# Designing an antibody Fv against TherJR_2591

The target is TherJR_2591, a UPF0342 family protein from Thermincola, and the sequence used here may represent a single domain of it.

Target sequence: MNVYDLAHNLARAIRENEYYKEFARAKKLIDGDAEAKKILTDFRNRQMEVEKARLLGQKPPADKMEALHKMQEIITANQKIKSYLEAEFKFGRLMADIQKIIGEGLDLFEKNA

The binder is an antibody Fv made of a heavy chain (HC) and a light chain (LC).

Starting design: VH: EVKLHQSGAELVNPGASVKISCKAPGYLSYRDYIEWVKQRPGHGLEWIGEINAFLRSKNYNEKFKDKATFTADTSSNTAYMQLSSLTSDDSAVYYCAKNEFLYWGQGTTVTVSS VL: DIELTQSPSSMYASLGERVTITCKASQDIGHSLNWFQQKPGKSPKTLIYHAFRLKDGVPSRFSGSGSGQDYSLIISSLEFEDMGIYYCLQDFSKLKTFGGGTKLELK

The site is almost entirely helical. It includes hydrophobic residues such as F43, I75, L85 and F89, polar ones such as Q47 and Q72, and charged ones such as R44, K82, E86, R93, D97 and K100. All structures and outcomes here come from computation, and none has been measured.

Binder residues carry an HC or LC prefix, and residues without one belong to the target. Numbering runs sequentially along each chain and follows no antibody scheme. Each design is built on, and compared with, the best one so far, called the incumbent.

## The loops along the helical face

What does HC R31K, in CDR-H1, do to the starting design?

Predicted binding is about the same, so the starting design remains the incumbent. Arginine and lysine both rest against F89. Each has a long hydrocarbon stem and a positive tip, which probably makes them interchangeable beside this ring.

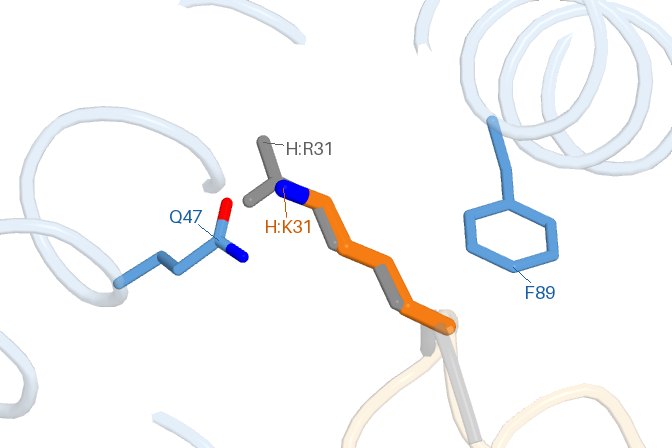
HC R31K is shown near Q47 and F89, with the old side chain in gray, the new one in orange and target residues in blue. Only one of the repeated predictions is pictured each time, with dashes for its possible hydrogen bonds; the discussion ignores those that don't recur across predictions.

How does HC A53S, in CDR-H2, compare?

It makes no real difference to predicted binding and is not kept. HC residue 53 hydrogen-bonds to Q72 through its backbone, which serine can do as well as alanine. Salt bridges appear elsewhere, from LC R53 to D97 and from LC D91 to R93, without a net benefit.

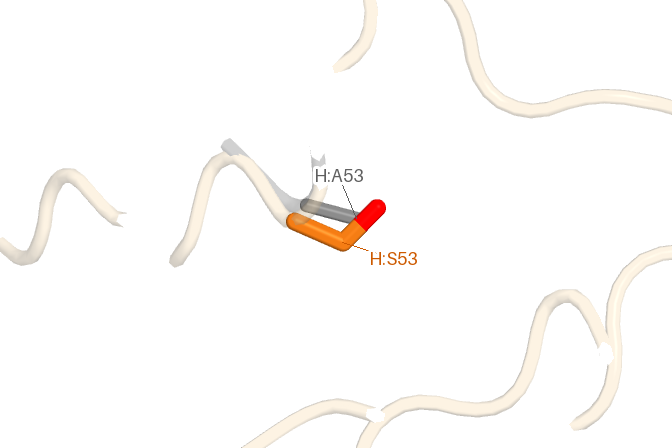
HC A53S is shown in close-up, with no target residue near enough to be drawn.

What happens with LC S32K, in CDR-L1?

Predicted binding is stronger, and this design becomes the incumbent. The serine has no lasting contact with the target, whereas the longer lysine forms a salt bridge with D97. The new charge also lies near the positive R93, and HC R56 no longer lies against Q72. The salt bridge apparently outweighs both drawbacks.

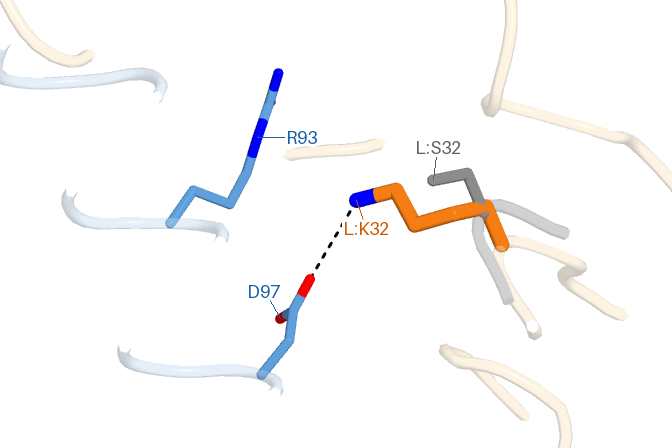
LC S32K is shown with R93 and D97.

With LC K32 in place, what is the effect of HC R31K?

Predicted binding stays level, and arginine is retained. Lysine again takes over the contact with F89, so the new light-chain salt bridge does not seem to alter what this position accepts.

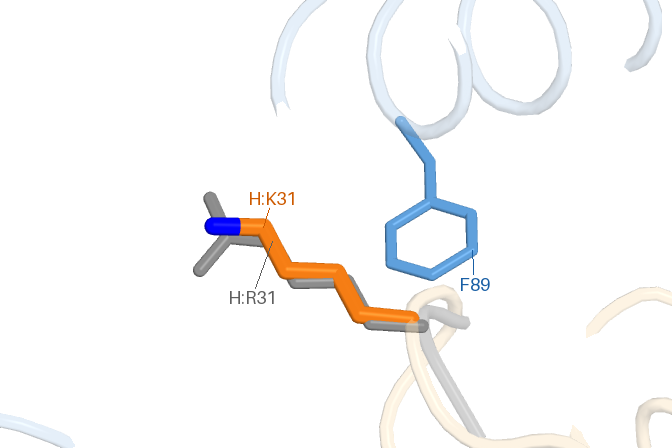
HC R31K is shown beside F89.

How does the Fv respond to HC Y30D, in CDR-H1, together with LC Y49K, in the framework?

The pair gives stronger predicted binding, and both substitutions pass into the new incumbent. HC Y30 lies against F43, Q47 and L85 and hydrogen-bonds to E88. Aspartate keeps the F43 contact and gives up L85 and E88, but it makes a salt bridge with R44 and a hydrogen bond with Q47.

LC Y49 only grazes K100, and its replacement has no persistent contact. LC H50 also loses its hydrogen bond to D97. The charge pairing with R44 is the most plausible source of the gain, but neither substitution is tested alone.

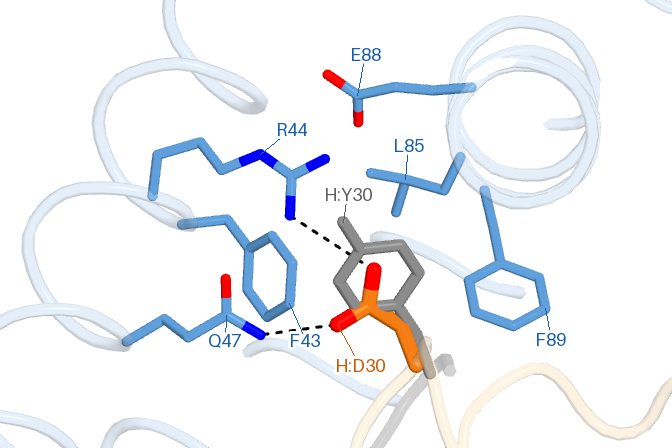
HC Y30D is shown among F43, R44, Q47, L85, E88 and F89.

## CDR-H2 beside K82, L85 and E86

What follows from combining HC R31L with HC L55F, in CDR-H2?

Predicted binding is weaker, and the incumbent stands. HC L55 sits against L85 and E86 while its backbone hydrogen-bonds to K82. Phenylalanine preserves all of this and adds contact with K82. HC L31 still touches F89 and removes a positive charge from the vicinity of R44.

Both changes look harmless locally, but CDR-H1 rearranges. HC L28 picks up L68 and H69, and HC D32 meets F89, while HC D30 loses F43 and Q47 and HC Y33 loses F89. That shift may be the cost, though it cannot be assigned to either substitution.

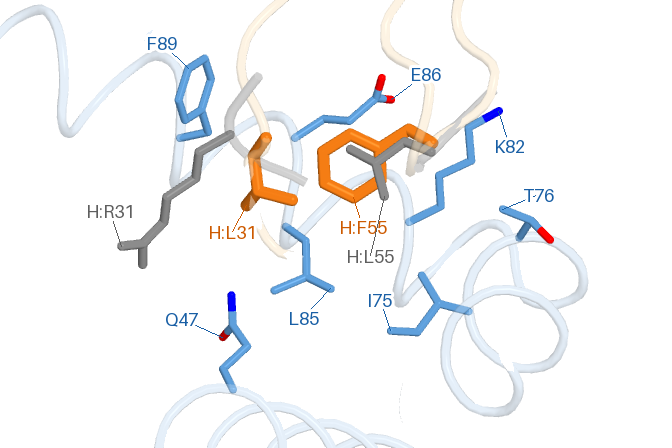
HC L55F and HC R31L are shown with target residues including Q47, K82, L85, E86 and F89.

What about HC L55S on its own?

This design has far weaker predicted binding and is dropped. Serine merely brushes T76, K82 and E86, and both the packing against L85 and the backbone hydrogen bond to K82 disappear. A small polar side chain probably cannot fill the space that leucine occupies, leaving the loop poorly seated.

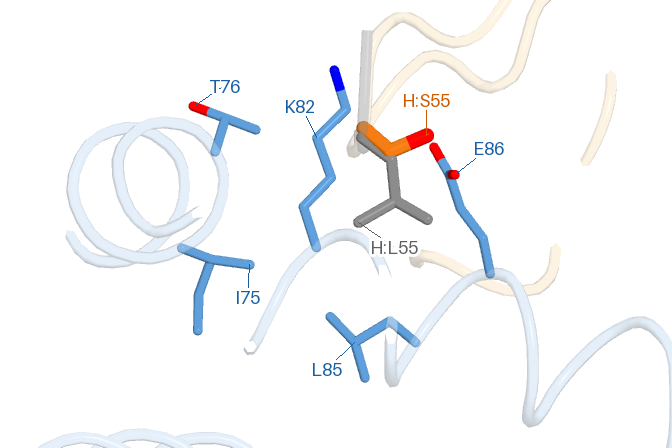
HC L55S is shown with I75, T76, K82, L85 and E86.

How does HC L55P fare?

Predicted binding is again much weaker, so leucine stays. Proline touches K82, L85 and E86, but the backbone hydrogen bond to K82 is gone. The neighbors suffer too: HC A53 and HC F54 lose their backbone bonds to Q72, and HC R56 loses its salt bridge with E73.

New contacts from HC Y33 and HC E50 to R93 do not compensate, and HC D30 comes near the negative E88. Proline restricts backbone angles, so it likely distorts a loop that relies on its main chain to meet the target.

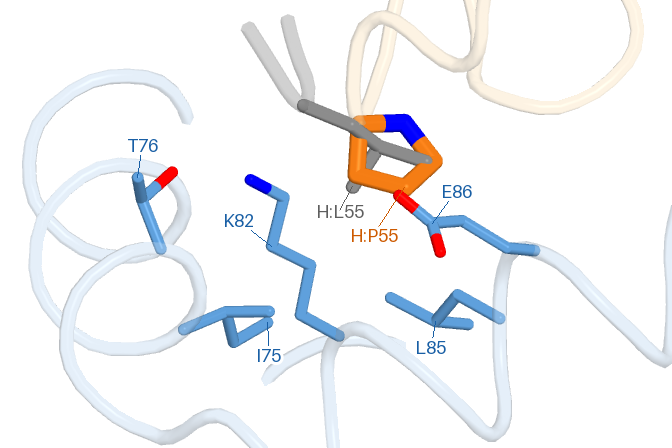
HC L55P is shown with I75, T76, K82, L85 and E86.

What comes of HC L55I paired with LC R53K, in CDR-L2?

The result is weaker predicted binding, and neither substitution is kept. Isoleucine maintains contact with L85 and E86 but lacks the backbone bond to K82, perhaps because branching next to the main chain changes the local fit. LC R53 lies against K100 despite their matching charges, whereas lysine there only skims E104.

Like charges also draw close elsewhere, HC D30 to E88 and LC K96 to R93. Either substitution could be responsible for the loss.

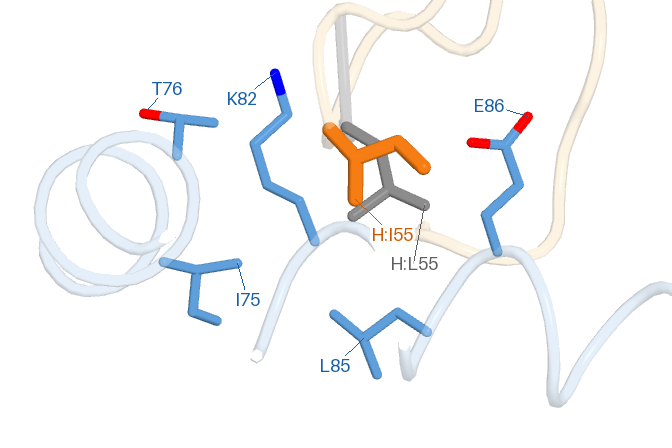
HC L55I is shown with I75, T76, K82, L85 and E86.

## The charged residues around R93 and R44

What is the effect of HC E100Q, in CDR-H3, along with LC R53L?

Predicted binding is essentially unchanged, and the incumbent holds. HC Q100 stays against R93 but cannot form the glutamate's salt bridge. LC L53 touches K100 and E104 without placing a positive charge beside K100.

Meanwhile, LC H50 regains its hydrogen bond to D97, and HC D30 reaches L85 while nearing E88. Gains and losses may cancel, or these changes may each matter little.

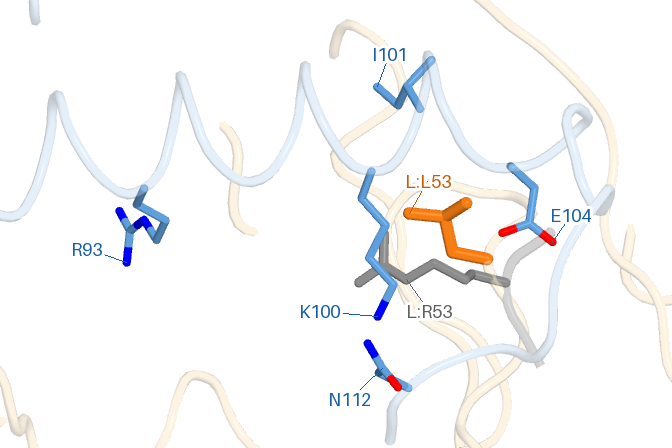
LC R53L is shown with R93, K100, I101, E104 and N112.

With HC D30 as its neighbor, how does HC R31K behave?

Once more, predicted binding hardly moves, and the substitution is set aside. Both side chains touch F89 and both put a positive charge near R44, so the exchange leaves that repulsion in place. HC D30 edges toward E88 and LC H50 slips off D97, with no evident consequence.

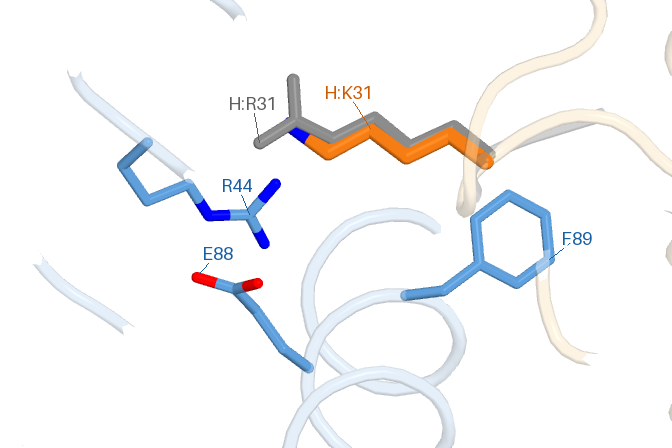
HC R31K is shown with R44, E88 and F89.

## The heavy-chain loops from F43 to F89

What happens when HC F54G, in CDR-H2, is combined with LC D56E, in CDR-L2?

Predicted binding becomes weaker, and the pair is discarded. HC F54 nestles against F43, Q72 and I75, and its backbone hydrogen-bonds to Q72. Glycine leaves only faint contact with Q72 and T76. HC A53 loses its own bond to Q72, and LC H50 loses contact with D97.

LC D56 scarcely reaches N112 and A113, and glutamate makes no stable contact. Removal of the ring is therefore the likelier cause, although this design does not isolate it.

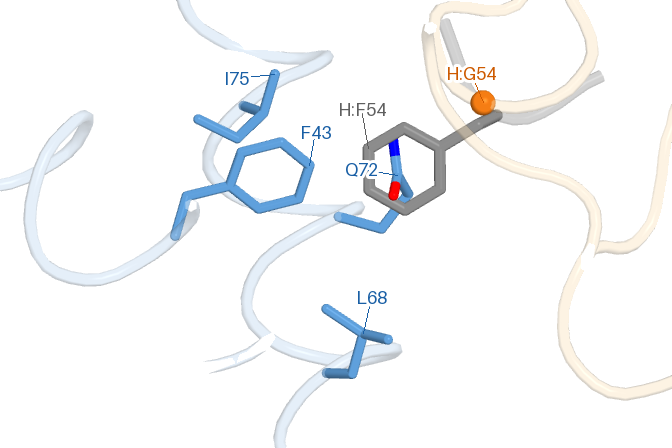
HC F54G is shown with F43, L68, Q72 and I75.

What does HC S57T, further along CDR-H2, change?

Predicted binding is comparable to the incumbent's, so serine remains. Threonine preserves the hydrogen bond to E86 and adds some packing against the same residue. An extra methyl group seems too small an addition to matter.

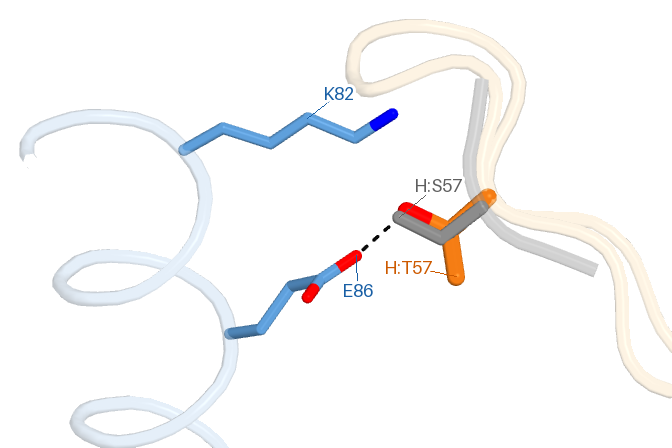
HC S57T is shown with K82 and E86.

How does the design take HC R31P?

It shows weaker predicted binding and is not carried forward. Proline still touches F89 and removes the positive charge near R44, but HC D30 loses its hold on F43 and Q47. HC D32 gains contact with F89 and a salt bridge with R93, and HC Y33 hydrogen-bonds to E86, yet these do not make up the difference.

The design containing HC R31L loses the same HC D30 contacts. This suggests that a long, basic residue at HC position 31 helps keep its neighbor in position.

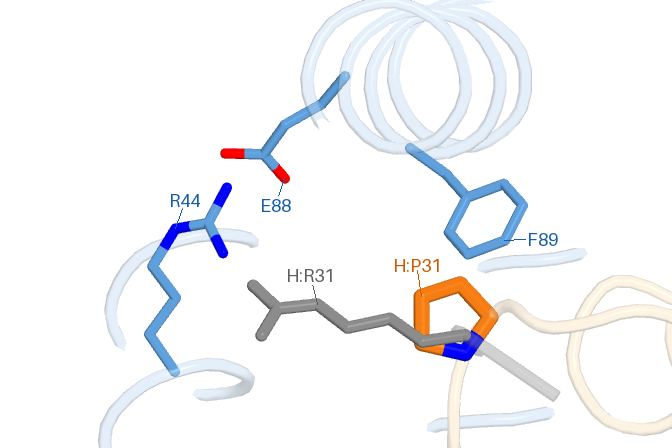
HC R31P is shown with R44, E88 and F89.

What is the result of HC F54Q alone?

Predicted binding is weaker, so phenylalanine stays. Glutamine retains the F43 contact and the backbone bond to Q72, but it no longer packs against Q72 or I75. The framework residue HC T74 also loses its packing with Q72.

Since the backbone bond survives, the loss points to the side chain itself. A broad nonpolar ring appears to suit this patch better than a flexible amide, which agrees with the glycine design.

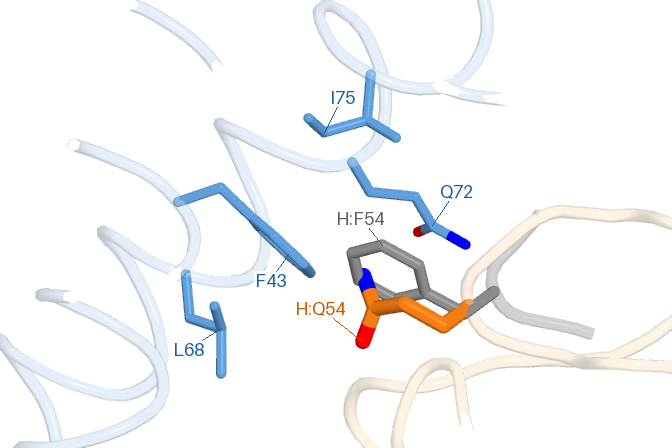
HC F54Q is shown with F43, L68, Q72 and I75.

Where does HC S57L with HC E100Q leave the design?

Predicted binding ends up about where it was, and the incumbent is unchanged. Leucine trades the hydrogen bond to E86 for packing against K82 and E86. HC Q100 again touches R93 without a salt bridge, and HC D30 lies closer to E88.

Both designs containing HC E100Q come out level. The HC E100 salt bridge may thus be dispensable, though a partner substitution could be masking its loss each time.

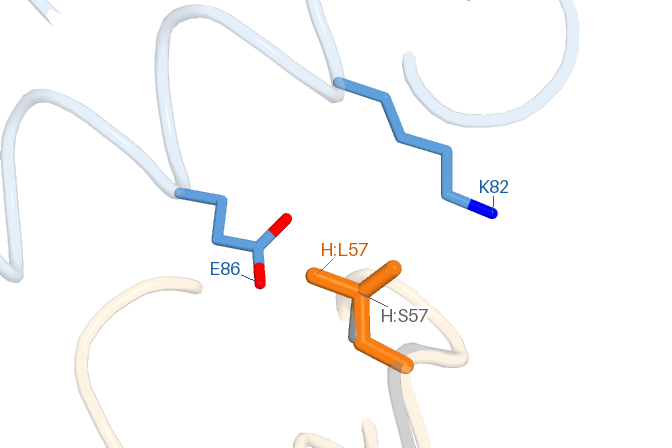
HC S57L is shown with K82 and E86.

And what does HC S57W do?

Predicted binding is stronger, and this design takes over as the incumbent. Tryptophan gives up the hydrogen bond to E86 but spreads across E86, F89 and K90. Its large ring system probably succeeds by covering helix surface that serine, threonine and leucine do not reach.

The surroundings adjust as well. HC R31 leaves F89, and HC D30 approaches E88. HC E100 lets go of R93, which instead lies against HC Y33 and forms a salt bridge with HC E50.

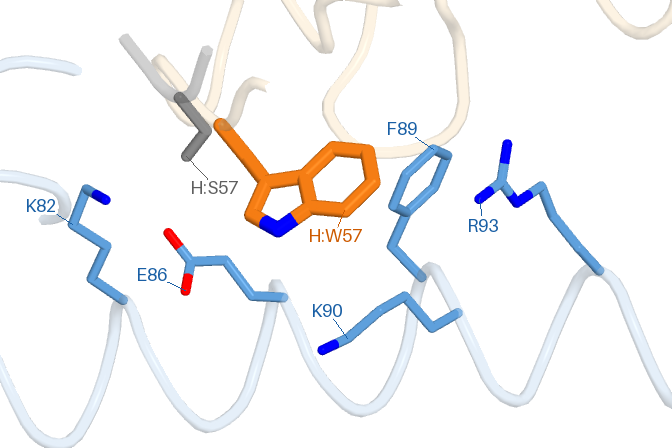
HC S57W is shown with K82, E86, F89, K90 and R93.

## The whole interface

The best design overall carries HC Y30D, HC S57W, LC S32K and LC Y49K. Its predicted binding is far stronger than that of the starting design, and its interface is modelled with confidence.

Final design: VH: EVKLHQSGAELVNPGASVKISCKAPGYLSDRDYIEWVKQRPGHGLEWIGEINAFLRWKNYNEKFKDKATFTADTSSNTAYMQLSSLTSDDSAVYYCAKNEFLYWGQGTTVTVSS VL: DIELTQSPSSMYASLGERVTITCKASQDIGHKLNWFQQKPGKSPKTLIKHAFRLKDGVPSRFSGSGSGQDYSLIISSLEFEDMGIYYCLQDFSKLKTFGGGTKLELK

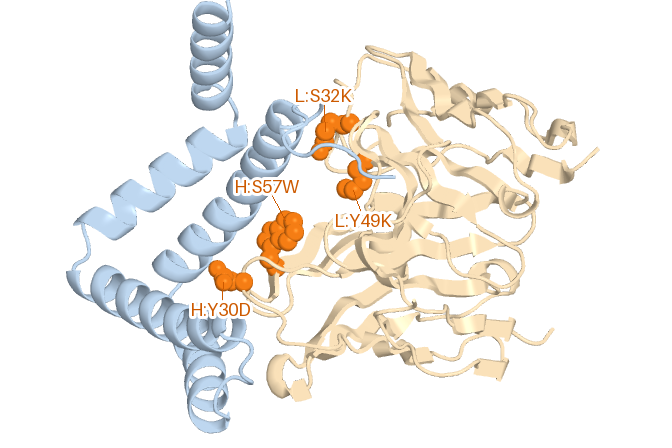
The final complex is shown with the target in pale blue, the binder in pale orange and the side chains that differ from the start as orange spheres.

The predictions favor a binder anchored by CDR-H2. They favor an aromatic ring at HC 54 against F43, Q72 and I75, leucine at HC 55 against L85 and E86, and tryptophan at HC 57 across E86, F89 and K90. The loop should keep its backbone hydrogen bonds to Q72 and K82.

Around this core, the predictions favor complementary charges. These are lysine at LC 32 for D97 and probably aspartate at HC 30 for R44, although the latter is only tested together with LC Y49K. Arginine and lysine serve equally at HC 31, as do alanine and serine at HC 53. Some like-charge neighbors appear tolerable, since the best design still has HC D30 near E88, HC R31 near R44, HC E100 near D97 and LC K96 near R93.

The substitutions most clearly disfavored in the predictions are serine or proline at HC 55, followed by proline at HC 31 and glutamine at HC 54. Glycine at HC 54, leucine at HC 31, and phenylalanine or isoleucine at HC 55 are also suspect, but each appears only alongside another substitution.